# Designing an antibody Fv against a Coniophora puteana DRBM domain-containing protein

Target sequence: MAEKKLPLHQAQNTGMPNGQHNKMDLNNFLQSLPNGSLLKASGASWGMAEKGPDHDRIWRATLTIAGRTWHGEARTKRDAEDVAAAEALAALKNQ

Starting Fv, numbered sequentially along each chain: VH: QVQLQESGPGLVAPSQSLSITCTVSGFSLSSSIINWVRQPPGKGLEWLGMISKDGTTGYNSALKSRLSISKDNSKSQVFLKMNSLHTDDTARYYCARISLSNDTYWGQGTTVTVSS VL: DIVLTQSPASLSASVGETVTITCRASGNVFNFLAWYQQKQGKSPQLLVYYASKLKDGVPSRFSGSGSGTQYSLKINSLQPDDFGSYYCQHYYDLQTFGGGTKLEIK

This is the structural model for those sequences.
Amino acid sequence: MAEKKLPLHQAQNTGMPNGQHNKMDLNNFLQSLPNGSLLKASGASWGMAEKGPDHDRIWRATLTIAGRTWHGEARTKRDAEDVAAAEALAALKNQ
Amino acid sequence: QVQLQESGPGLVAPSQSLSITCTVSGFSLSSSIINWVRQPPGKGLEWLGMISKDGTTGYNSALKSRLSISKDNSKSQVFLKMNSLHTDDTARYYCARISLSNDTYWGQGTTVTVSS
Amino acid sequence: DIVLTQSPASLSASVGETVTITCRASGNVFNFLAWYQQKQGKSPQLLVYYASKLKDGVPSRFSGSGSGTQYSLKINSLQPDDFGSYYCQHYYDLQTFGGGTKLEIK
């Protein structure tokens, strides 16, 4: 079974936006919907759970919008949210 | 227990305005999204509009110019107003709390007849 | 605005049969589609949301499926209590109901 690891070279701050960027983009997408949208009116609901031993802690973020959920895992809460937001954006926008 | 109950005028003349009150209990209106839906006799469901938790409203595009939805959180009431009534506006009018999960509830509806 | 075309408009079936009702959207609704049941003289009741998720308490003989612009509600092994009207609804941008399907006992 292949093990997925957070790409640390992308997590290194090279001046690039991180978790704030995808979560912000998700919020902007929801705000762009018409006022009669249940997605907009419902908004994003966030959950957070901790995994792993104390010295190797991983965070699991759960994002819910109008009954649909996405998950993200990372070494920080912010990055975990960013992963979940990126997956939601990919699913909610016509690619 | 969660309840929604519509109260309206019953009979209204064409060109007049319709006002319907939805009174809710068993939940907080300030944390809920309320939708208005109508059903003409023998016909299907038509979404009219909604009011979100913060009071933002959205409307059916075809009816937008005639509709107004408002609420009073302290009285647990949501209001639907429709101007310039036609006989085609004869229908059963529902308010519904729609959360698209196990927390979706409908009122029993109130019939409004638009007739001369 | 996205329009939902529901078919058939009416359907006769016997207890024990399996029926399928379809809902076609004029644009992608990204699985933000619900199914409602309305028995005569009653308010609508939610059966399915997000295309395939059953509301708690709804019998497993009901199932929703589809993606994009094509969605279906399947009712296996019809029971007497299943007769009535069925509506699809999308809620991706605004909200729109399909025209309905009346399911009658044969």

Every structure and binding effect described here was predicted by computation, not measured.

## Design 1

The replacements were heavy-chain Gly58→Ala / light-chain Tyr91→His. Gly58 had grazed target Asn35 and Gly36, while Tyr91 had packed against target Leu38. With both in place, the binder was predicted to underperform the starting design, which remained the working design.

His91 kept the Leu38 contact and added a backbone hydrogen bond, but heavy-chain Trp47 left target Gly36 and light-chain Leu94 left target Pro34. Disturbed packing along this target loop may have outweighed the gains.

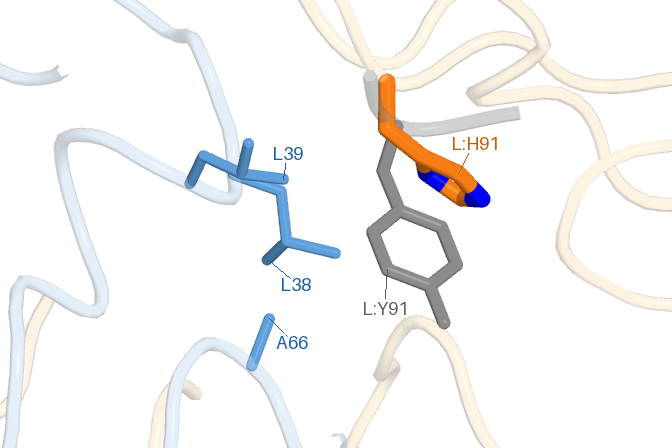
Light-chain Tyr91→His beside target Leu38, Leu39 and Ala66, with the old side chain gray, the new one orange and target residues blue. Dashes in these pictures mark polar contacts in a single prediction; the description keeps to bonds found in a majority of the models.

## Design 2

In heavy-chain Ile33→Ser / light-chain Tyr50→Glu, the isoleucine had rested on target Leu38, Ala41 and Ser42, and the tyrosine had packed against and hydrogen-bonded to target Arg68. With these replacements, predicted binding was about equally good, and the working design stood.

Ser33 only brushed Ala41, while Glu50 formed a salt bridge with Arg68. Charge pairing may have offset the lost hydrophobic packing.

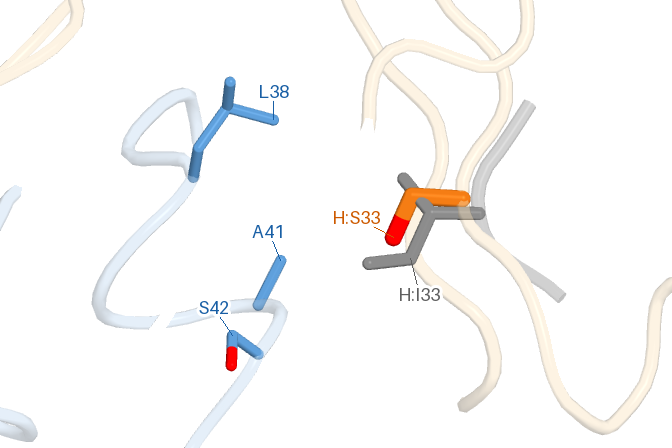
Heavy-chain Ile33→Ser beside target Leu38, Ala41 and Ser42.

## Design 3

Next came heavy-chain Leu100→Pro / light-chain Phe32→Tyr. Leu100 had contacted target Leu38, and Phe32 target Leu39 and Leu92. Modeling left binding essentially unaffected, so neither was kept.

Tyr32 retained both leucines, reached target Ala66 and hydrogen-bonded to the backbone of target Ile65. Pro100 had little contact with Leu38, perhaps canceling those gains.

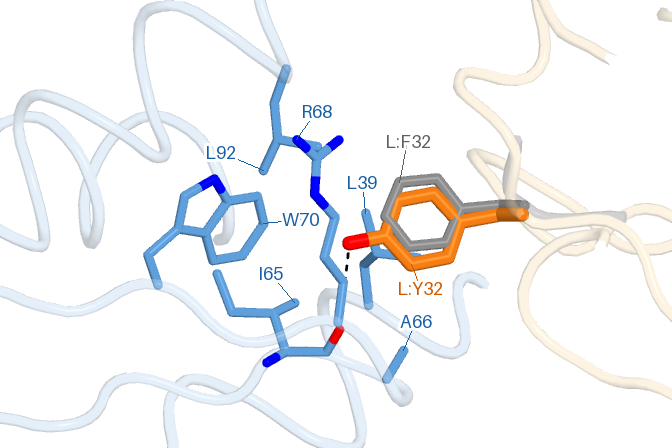
Light-chain Phe32→Tyr among target Leu39, Ile65, Ala66 and Leu92.

## Design 4

In light-chain Lys53→Thr / Asp93→Gly, the lysine had grazed target Gly67, and the aspartate had packed against target Pro34 and shared a backbone hydrogen bond with target Ser37. The binder was predicted to outbind the working design and replaced it.

Thr53 made no steady contact and Gly93 only faint ones, but light-chain Tyr91 gained a backbone hydrogen bond with target Leu38. Glycine's flexibility may have let the CDR-L3 loop settle more closely.

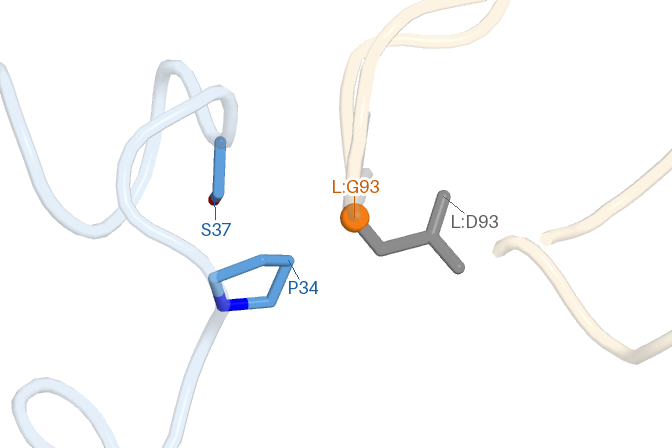
Light-chain Asp93→Gly beside target Pro34 and Ser37.

## Design 5

Heavy-chain Thr56→Val / Thr57→Val altered neighbors of target Asn35: Thr56 had packed against it, and the Thr57 backbone had hydrogen-bonded to it. Binding was expected to be about as good, and the working design stayed.

Val56 preserved the packing, as suits a residue shaped like threonine. Val57 lost the hydrogen bond, while light-chain Asn28 gained one to the backbone of target Gln95, possibly compensating.

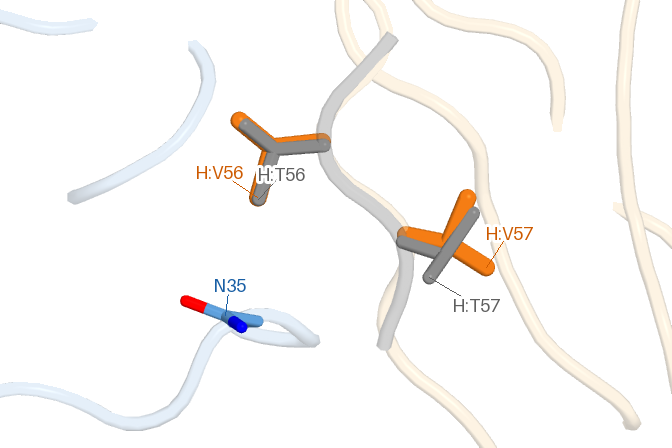
Heavy-chain Thr56→Val / Thr57→Val beside target Asn35.

## Design 6

The replacements were heavy-chain Leu100→Pro / light-chain Tyr50→His. Leu100 had lain against target Leu38, and Tyr50 against target Arg68, with a hydrogen bond. The pair enhanced predicted binding and was carried forward.

Pro100 packed against Leu38. His50 stayed on Arg68 and hydrogen-bonded to the backbone of target Ala66, while the light-chain Phe30 backbone bonded to Arg68. The smaller polar ring may have fitted better here, although proline could also have helped by stiffening CDR-H3.

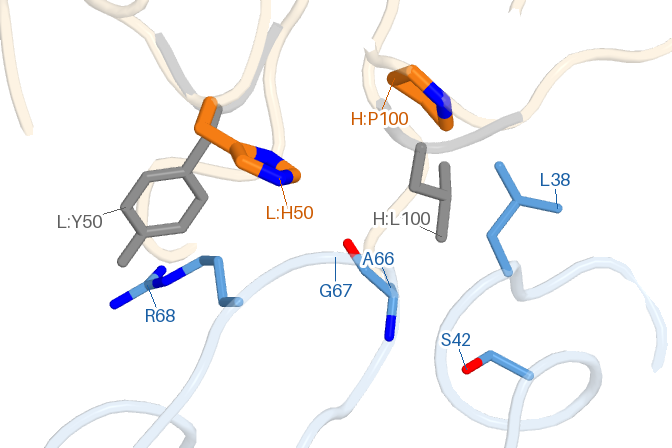
Light-chain Tyr50→His / heavy-chain Leu100→Pro near target Leu38, Ala66 and Arg68.

## Design 7

Light-chain Phe30→Tyr / Tyr92→Trp enlarged two aromatics. Phe30 had covered target Leu92, Lys93 and Asn94. Tyr92 had packed against target Phe29 and Leu39, hydrogen-bonding to the target Leu92 backbone and, through its own backbone, to target Ser37. The binder was predicted to fall far short of the working design and was discarded.

Tyr30 shifted to target Gln95 and lost the backbone bond to target Arg68. Trp92 kept the packing but not the bond to Leu92. Added bulk may have crowded the target's C-terminal end.

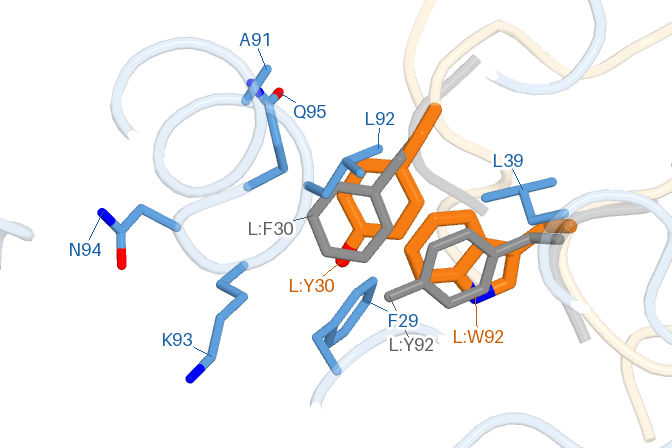
Light-chain Tyr92→Trp / Phe30→Tyr near target Phe29, Leu39, Leu92 and Gln95.

## Design 8

This design combined heavy-chain Thr56→Leu with light-chain Tyr92→Phe / Gly93→Ser. Thr56 had touched target Asn35, Tyr92 had packed against target Phe29 and Leu39, and Gly93 had skimmed the target loop around Pro34. Predicted binding was about equal, and nothing was carried forward.

Leu56 also reached target Lys40, and Ser93 met Pro34. Phe92 lost the hydrogen bond to target Leu92 but added packing against target Leu33, suggesting that the ring mattered more than its hydroxyl.

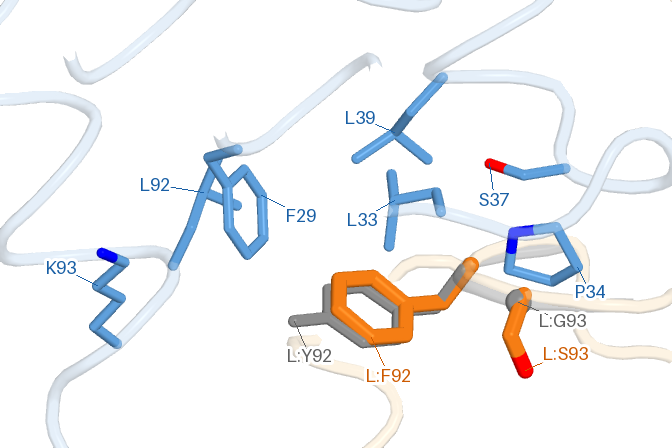
Light-chain Tyr92→Phe / Gly93→Ser near target Phe29, Leu33, Pro34 and Leu39.

## Design 9

Heavy-chain Ile33→Arg accompanied light-chain Tyr92→Ile / Gly93→Ala. Ile33 had contacted target Leu38 and Ala41, Tyr92 target Phe29 and Leu39, and Gly93, lightly, target Pro34, Gly36 and Ser37. Modeled binding was severely impaired, and the working design stood.

No reliable arrangement of the complex emerged, so contacts could not explain the result. Placing a charge against hydrophobic residues and removing an aromatic ring were both plausible causes.

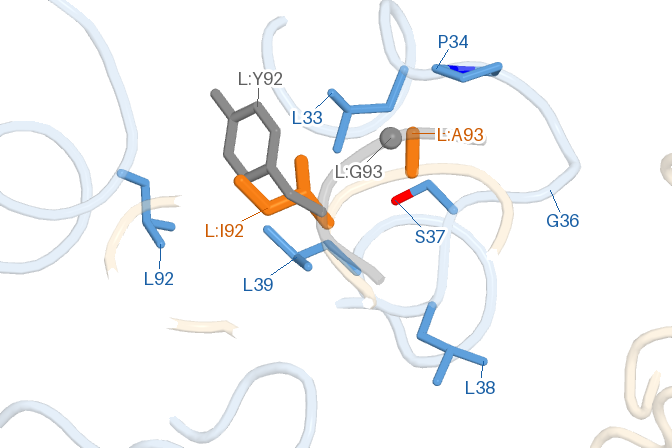
Light-chain Tyr92→Ile / Gly93→Ala laid onto the earlier design's pose, near target Pro34, Ser37 and Leu39.

## Design 10

Heavy-chain Pro100→Leu joined light-chain Tyr92→Gln / Gln95→Arg. Pro100 and Gln95 had packed against target Leu38, with Gln95 also hydrogen-bonding to the target Gly36 backbone. Tyr92 had rested on target Phe29 and Leu39. The binder was predicted to underperform by a wide margin and was dropped.

It docked differently: Gln92 met target Arg68, Thr69 and Trp70, Arg95 met target Asn94, and Leu100 met target Gln95. The more polar CDR-L3 probably no longer suited the original hydrophobic patch.

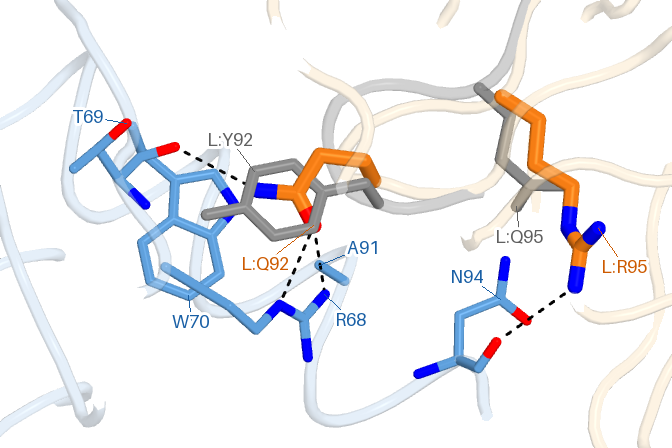
Light-chain Tyr92→Gln / Gln95→Arg, with the old binder laid onto the new pose, near target Arg68, Trp70 and Asn94.

## Design 11

The replacements were light-chain Phe32→Val / Lys55→Ala / Leu94→Val. Phe32 had spanned target Leu39, Arg68 and Leu92, Lys55 had made no steady contact, and Leu94 had touched target Pro34. The binder was expected to bind better and became the working design.

Val32 kept only Leu39, Val94 stayed on Pro34, and Ala55 remained out of contact. Light-chain Tyr92 gained target Leu33, light-chain Gln95 added a backbone bond with target Gly36, and heavy-chain Pro100 moved from target Leu38 to Ala66. Smaller side chains may have let CDR-L3 seat more snugly.

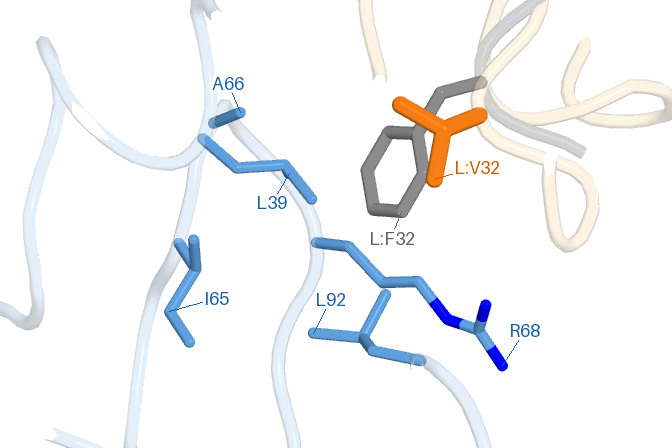
Light-chain Phe32→Val among target Leu39, Arg68 and Leu92.

## Design 12

Heavy-chain Thr57→Ala / Asn102→Gly came with light-chain Val32→Phe. The Thr57 backbone had hydrogen-bonded to target Asn35, Asn102 had lacked steady contacts, and Val32 had touched target Leu39. Predicted binding was impaired, so the working design stayed.

Ala57 lost its bond and Gly102 made no steady contact. Phe32 additionally reached target Ala66, Arg68 and Leu92, yet the CDR-L3 gains of design 11 disappeared. This fitted the idea that bulk at position 32 hindered that loop, without isolating it.

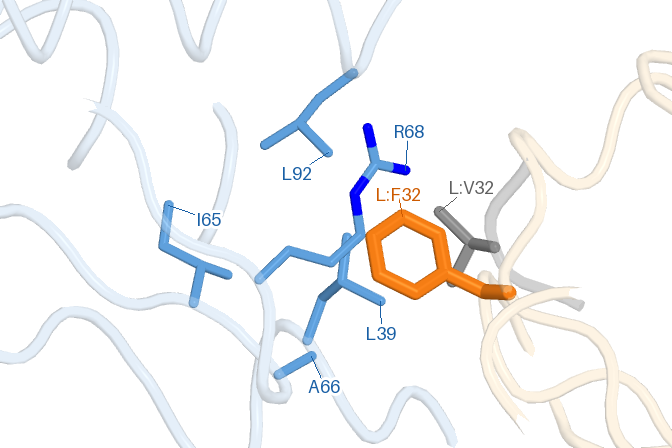
Light-chain Val32→Phe among target Leu39, Ala66, Arg68 and Leu92.

## Design 13

In heavy-chain Ser52→His / Ser99→Ile, Ser52 had grazed target Ala41, and Ser99 target Ala66 and Gly67. The binder was predicted roughly to match the working design and was not kept.

His52 packed against Ala41 and target Asn35, hydrogen-bonding to the latter's backbone, while Ile99 only brushed target Leu38. Light-chain Tyr92 lost target Leu33 and light-chain Gln95 lost Leu38, perhaps balancing the gains.

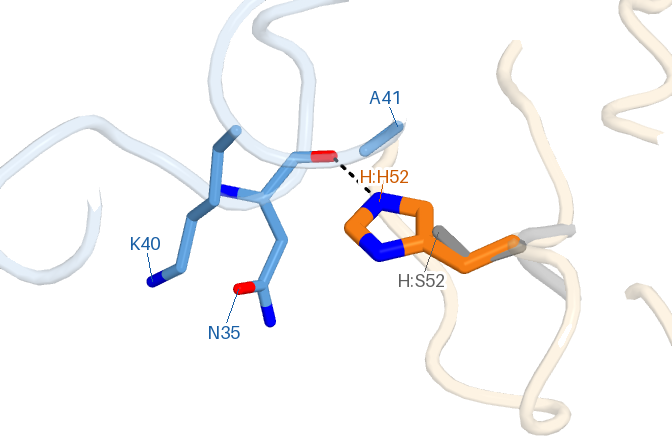
Heavy-chain Ser52→His beside target Asn35, Lys40 and Ala41.

## Design 14

In heavy-chain Ile98→Leu / light-chain Tyr92→Met, the isoleucine had packed against target Leu38, and the tyrosine against target Phe29, Leu33 and Leu39. Binding was expected to be worse, and both replacements were dropped.

Leu98 drew back from Leu38, and Met92 lost Leu33 and the hydrogen bond to target Leu92. Both remained hydrophobic, suggesting that shape mattered too.

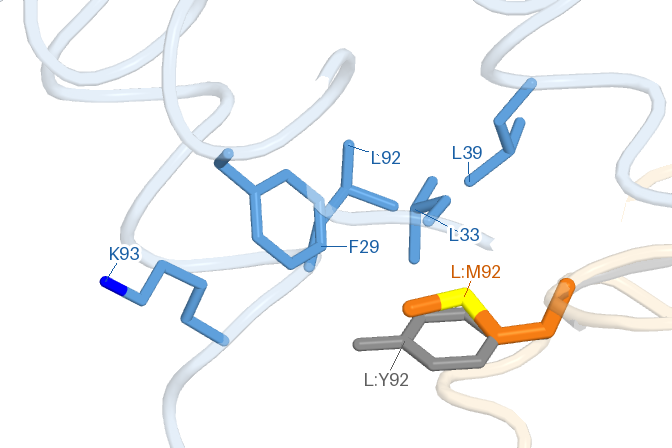
Light-chain Tyr92→Met among target Phe29, Leu33, Leu39 and Leu92.

## Design 15

Next came heavy-chain Gly58→Asp / light-chain Phe30→Tyr. Gly58 had skimmed target Asn35 and Gly36, and Phe30 had covered target Leu92, Lys93 and Asn94. Modeled binding weakened, leaving the working design in place.

Asp58 pressed against Asn35 and Gly36, and neighboring Thr57 lost its bond to Asn35, hinting at crowding. Tyr30 traded Asn94 for target Gln95, drifting toward the chain's end as in design 7.

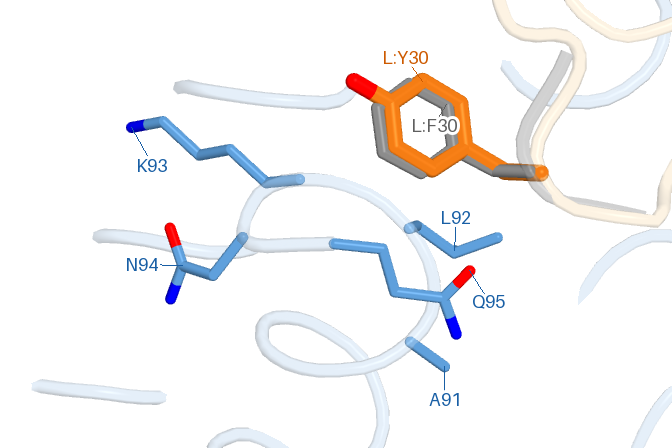
Light-chain Phe30→Tyr beside target Leu92, Lys93, Asn94 and Gln95.

## Design 16

The replacements were heavy-chain Gly58→Arg / light-chain Tyr91→Asn. Gly58 had lain near target Asn35 and Gly36, while Tyr91 had held target Leu38 through packing and a backbone hydrogen bond. The binder was predicted to trail the working design badly and was discarded.

No dependable complex was obtained. Arginine may have crowded the target loop, or asparagine may have covered Leu38 poorly.

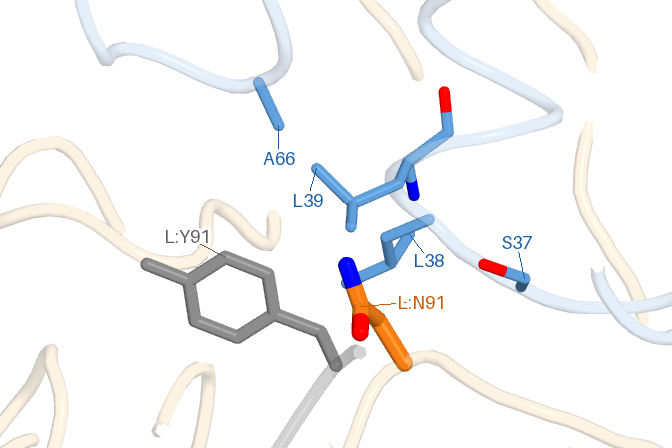
Light-chain Tyr91→Asn near target Ser37, Leu38 and Leu39.

## Design 17

In heavy-chain Asn35→Tyr / Ser101→Asn, the asparagine had grazed target Leu38, and the serine target Gly67. Predicted binding was about the same, and the working design stood.

Tyr35 remained marginal and Asn101 made no steady contact. Light-chain Gln95 lost its Leu38 packing and a backbone bond with target Gly36, and the contacts did not explain why this cost so little.

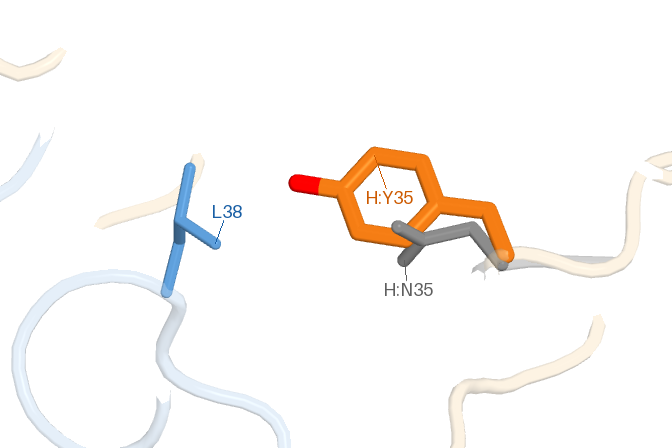
Heavy-chain Asn35→Tyr beside target Leu38.

## Design 18

Heavy-chain Asn35→Phe / Ser52→Phe accompanied light-chain Gln95→Ser. Asn35 and Ser52 had lightly touched target Leu38 and Ala41, respectively, while Gln95 had packed against Leu38 and hydrogen-bonded to target Gly36. Computed binding was greatly impaired, and the design was dropped.

The complex could not be placed reliably. Rings had been tolerated separately at both heavy-chain positions, so suspicion fell on their combined bulk or on the loss of Gln95.

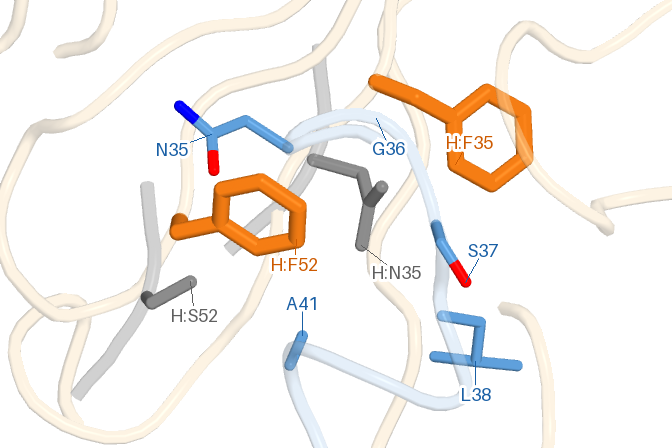
Heavy-chain Ser52→Phe / Asn35→Phe near target Asn35, Gly36, Leu38 and Ala41.

## The resulting design

Design 11 was the best overall, predicted to bind far better than the start, with a confidently modeled interface. It carried heavy-chain Leu100→Pro and light-chain Phe32→Val / Tyr50→His / Lys53→Thr / Lys55→Ala / Asp93→Gly / Leu94→Val.

Its sequence: VH: QVQLQESGPGLVAPSQSLSITCTVSGFSLSSSIINWVRQPPGKGLEWLGMISKDGTTGYNSALKSRLSISKDNSKSQVFLKMNSLHTDDTARYYCARISPSNDTYWGQGTTVTVSS VL: DIVLTQSPASLSASVGETVTITCRASGNVFNVLAWYQQKQGKSPQLLVYHASTLADGVPSRFSGSGSGTQYSLKINSLQPDDFGSYYCQHYYGVQTFGGGTKLEIK

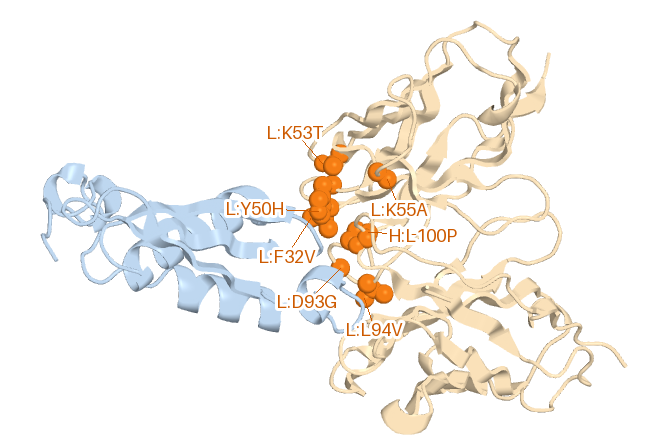
The final complex, with the target pale blue, the binder pale orange and side chains differing from the start as orange spheres.

## What the predictions favored

Since replacements always came in groups, these preferences were inferred from combinations.

The predictions favored hydrophobic cover for target Leu38, supplied by light-chain Tyr91 and heavy-chain Ile33 and Ile98. They favored tyrosine or phenylalanine at light-chain 92 against target Phe29, Leu33 and Leu39, and phenylalanine at light-chain 30 over target Leu92 to Asn94.

Along the target loop from Pro34 to Ser37, backbone hydrogen bonds and a close fit recurred. Light-chain Gln95 bonded to target Gly36, which heavy-chain Trp47 and Met50 also covered. Small residues suited light-chain 93 and 94, as valine did nearby at 32. Histidine at light-chain 50 against target Arg68 came with improvement, whereas a salt bridge there brought no net gain in the combination tried.

The predictions disfavored designs that enlarged heavy-chain Gly58, put arginine at heavy-chain 33, introduced tyrosine at light-chain 30, replaced light-chain Tyr91 or Gln95, or put tryptophan or a nonaromatic residue at light-chain 92. Extra contacts helped little when the fit around the target loop was lost.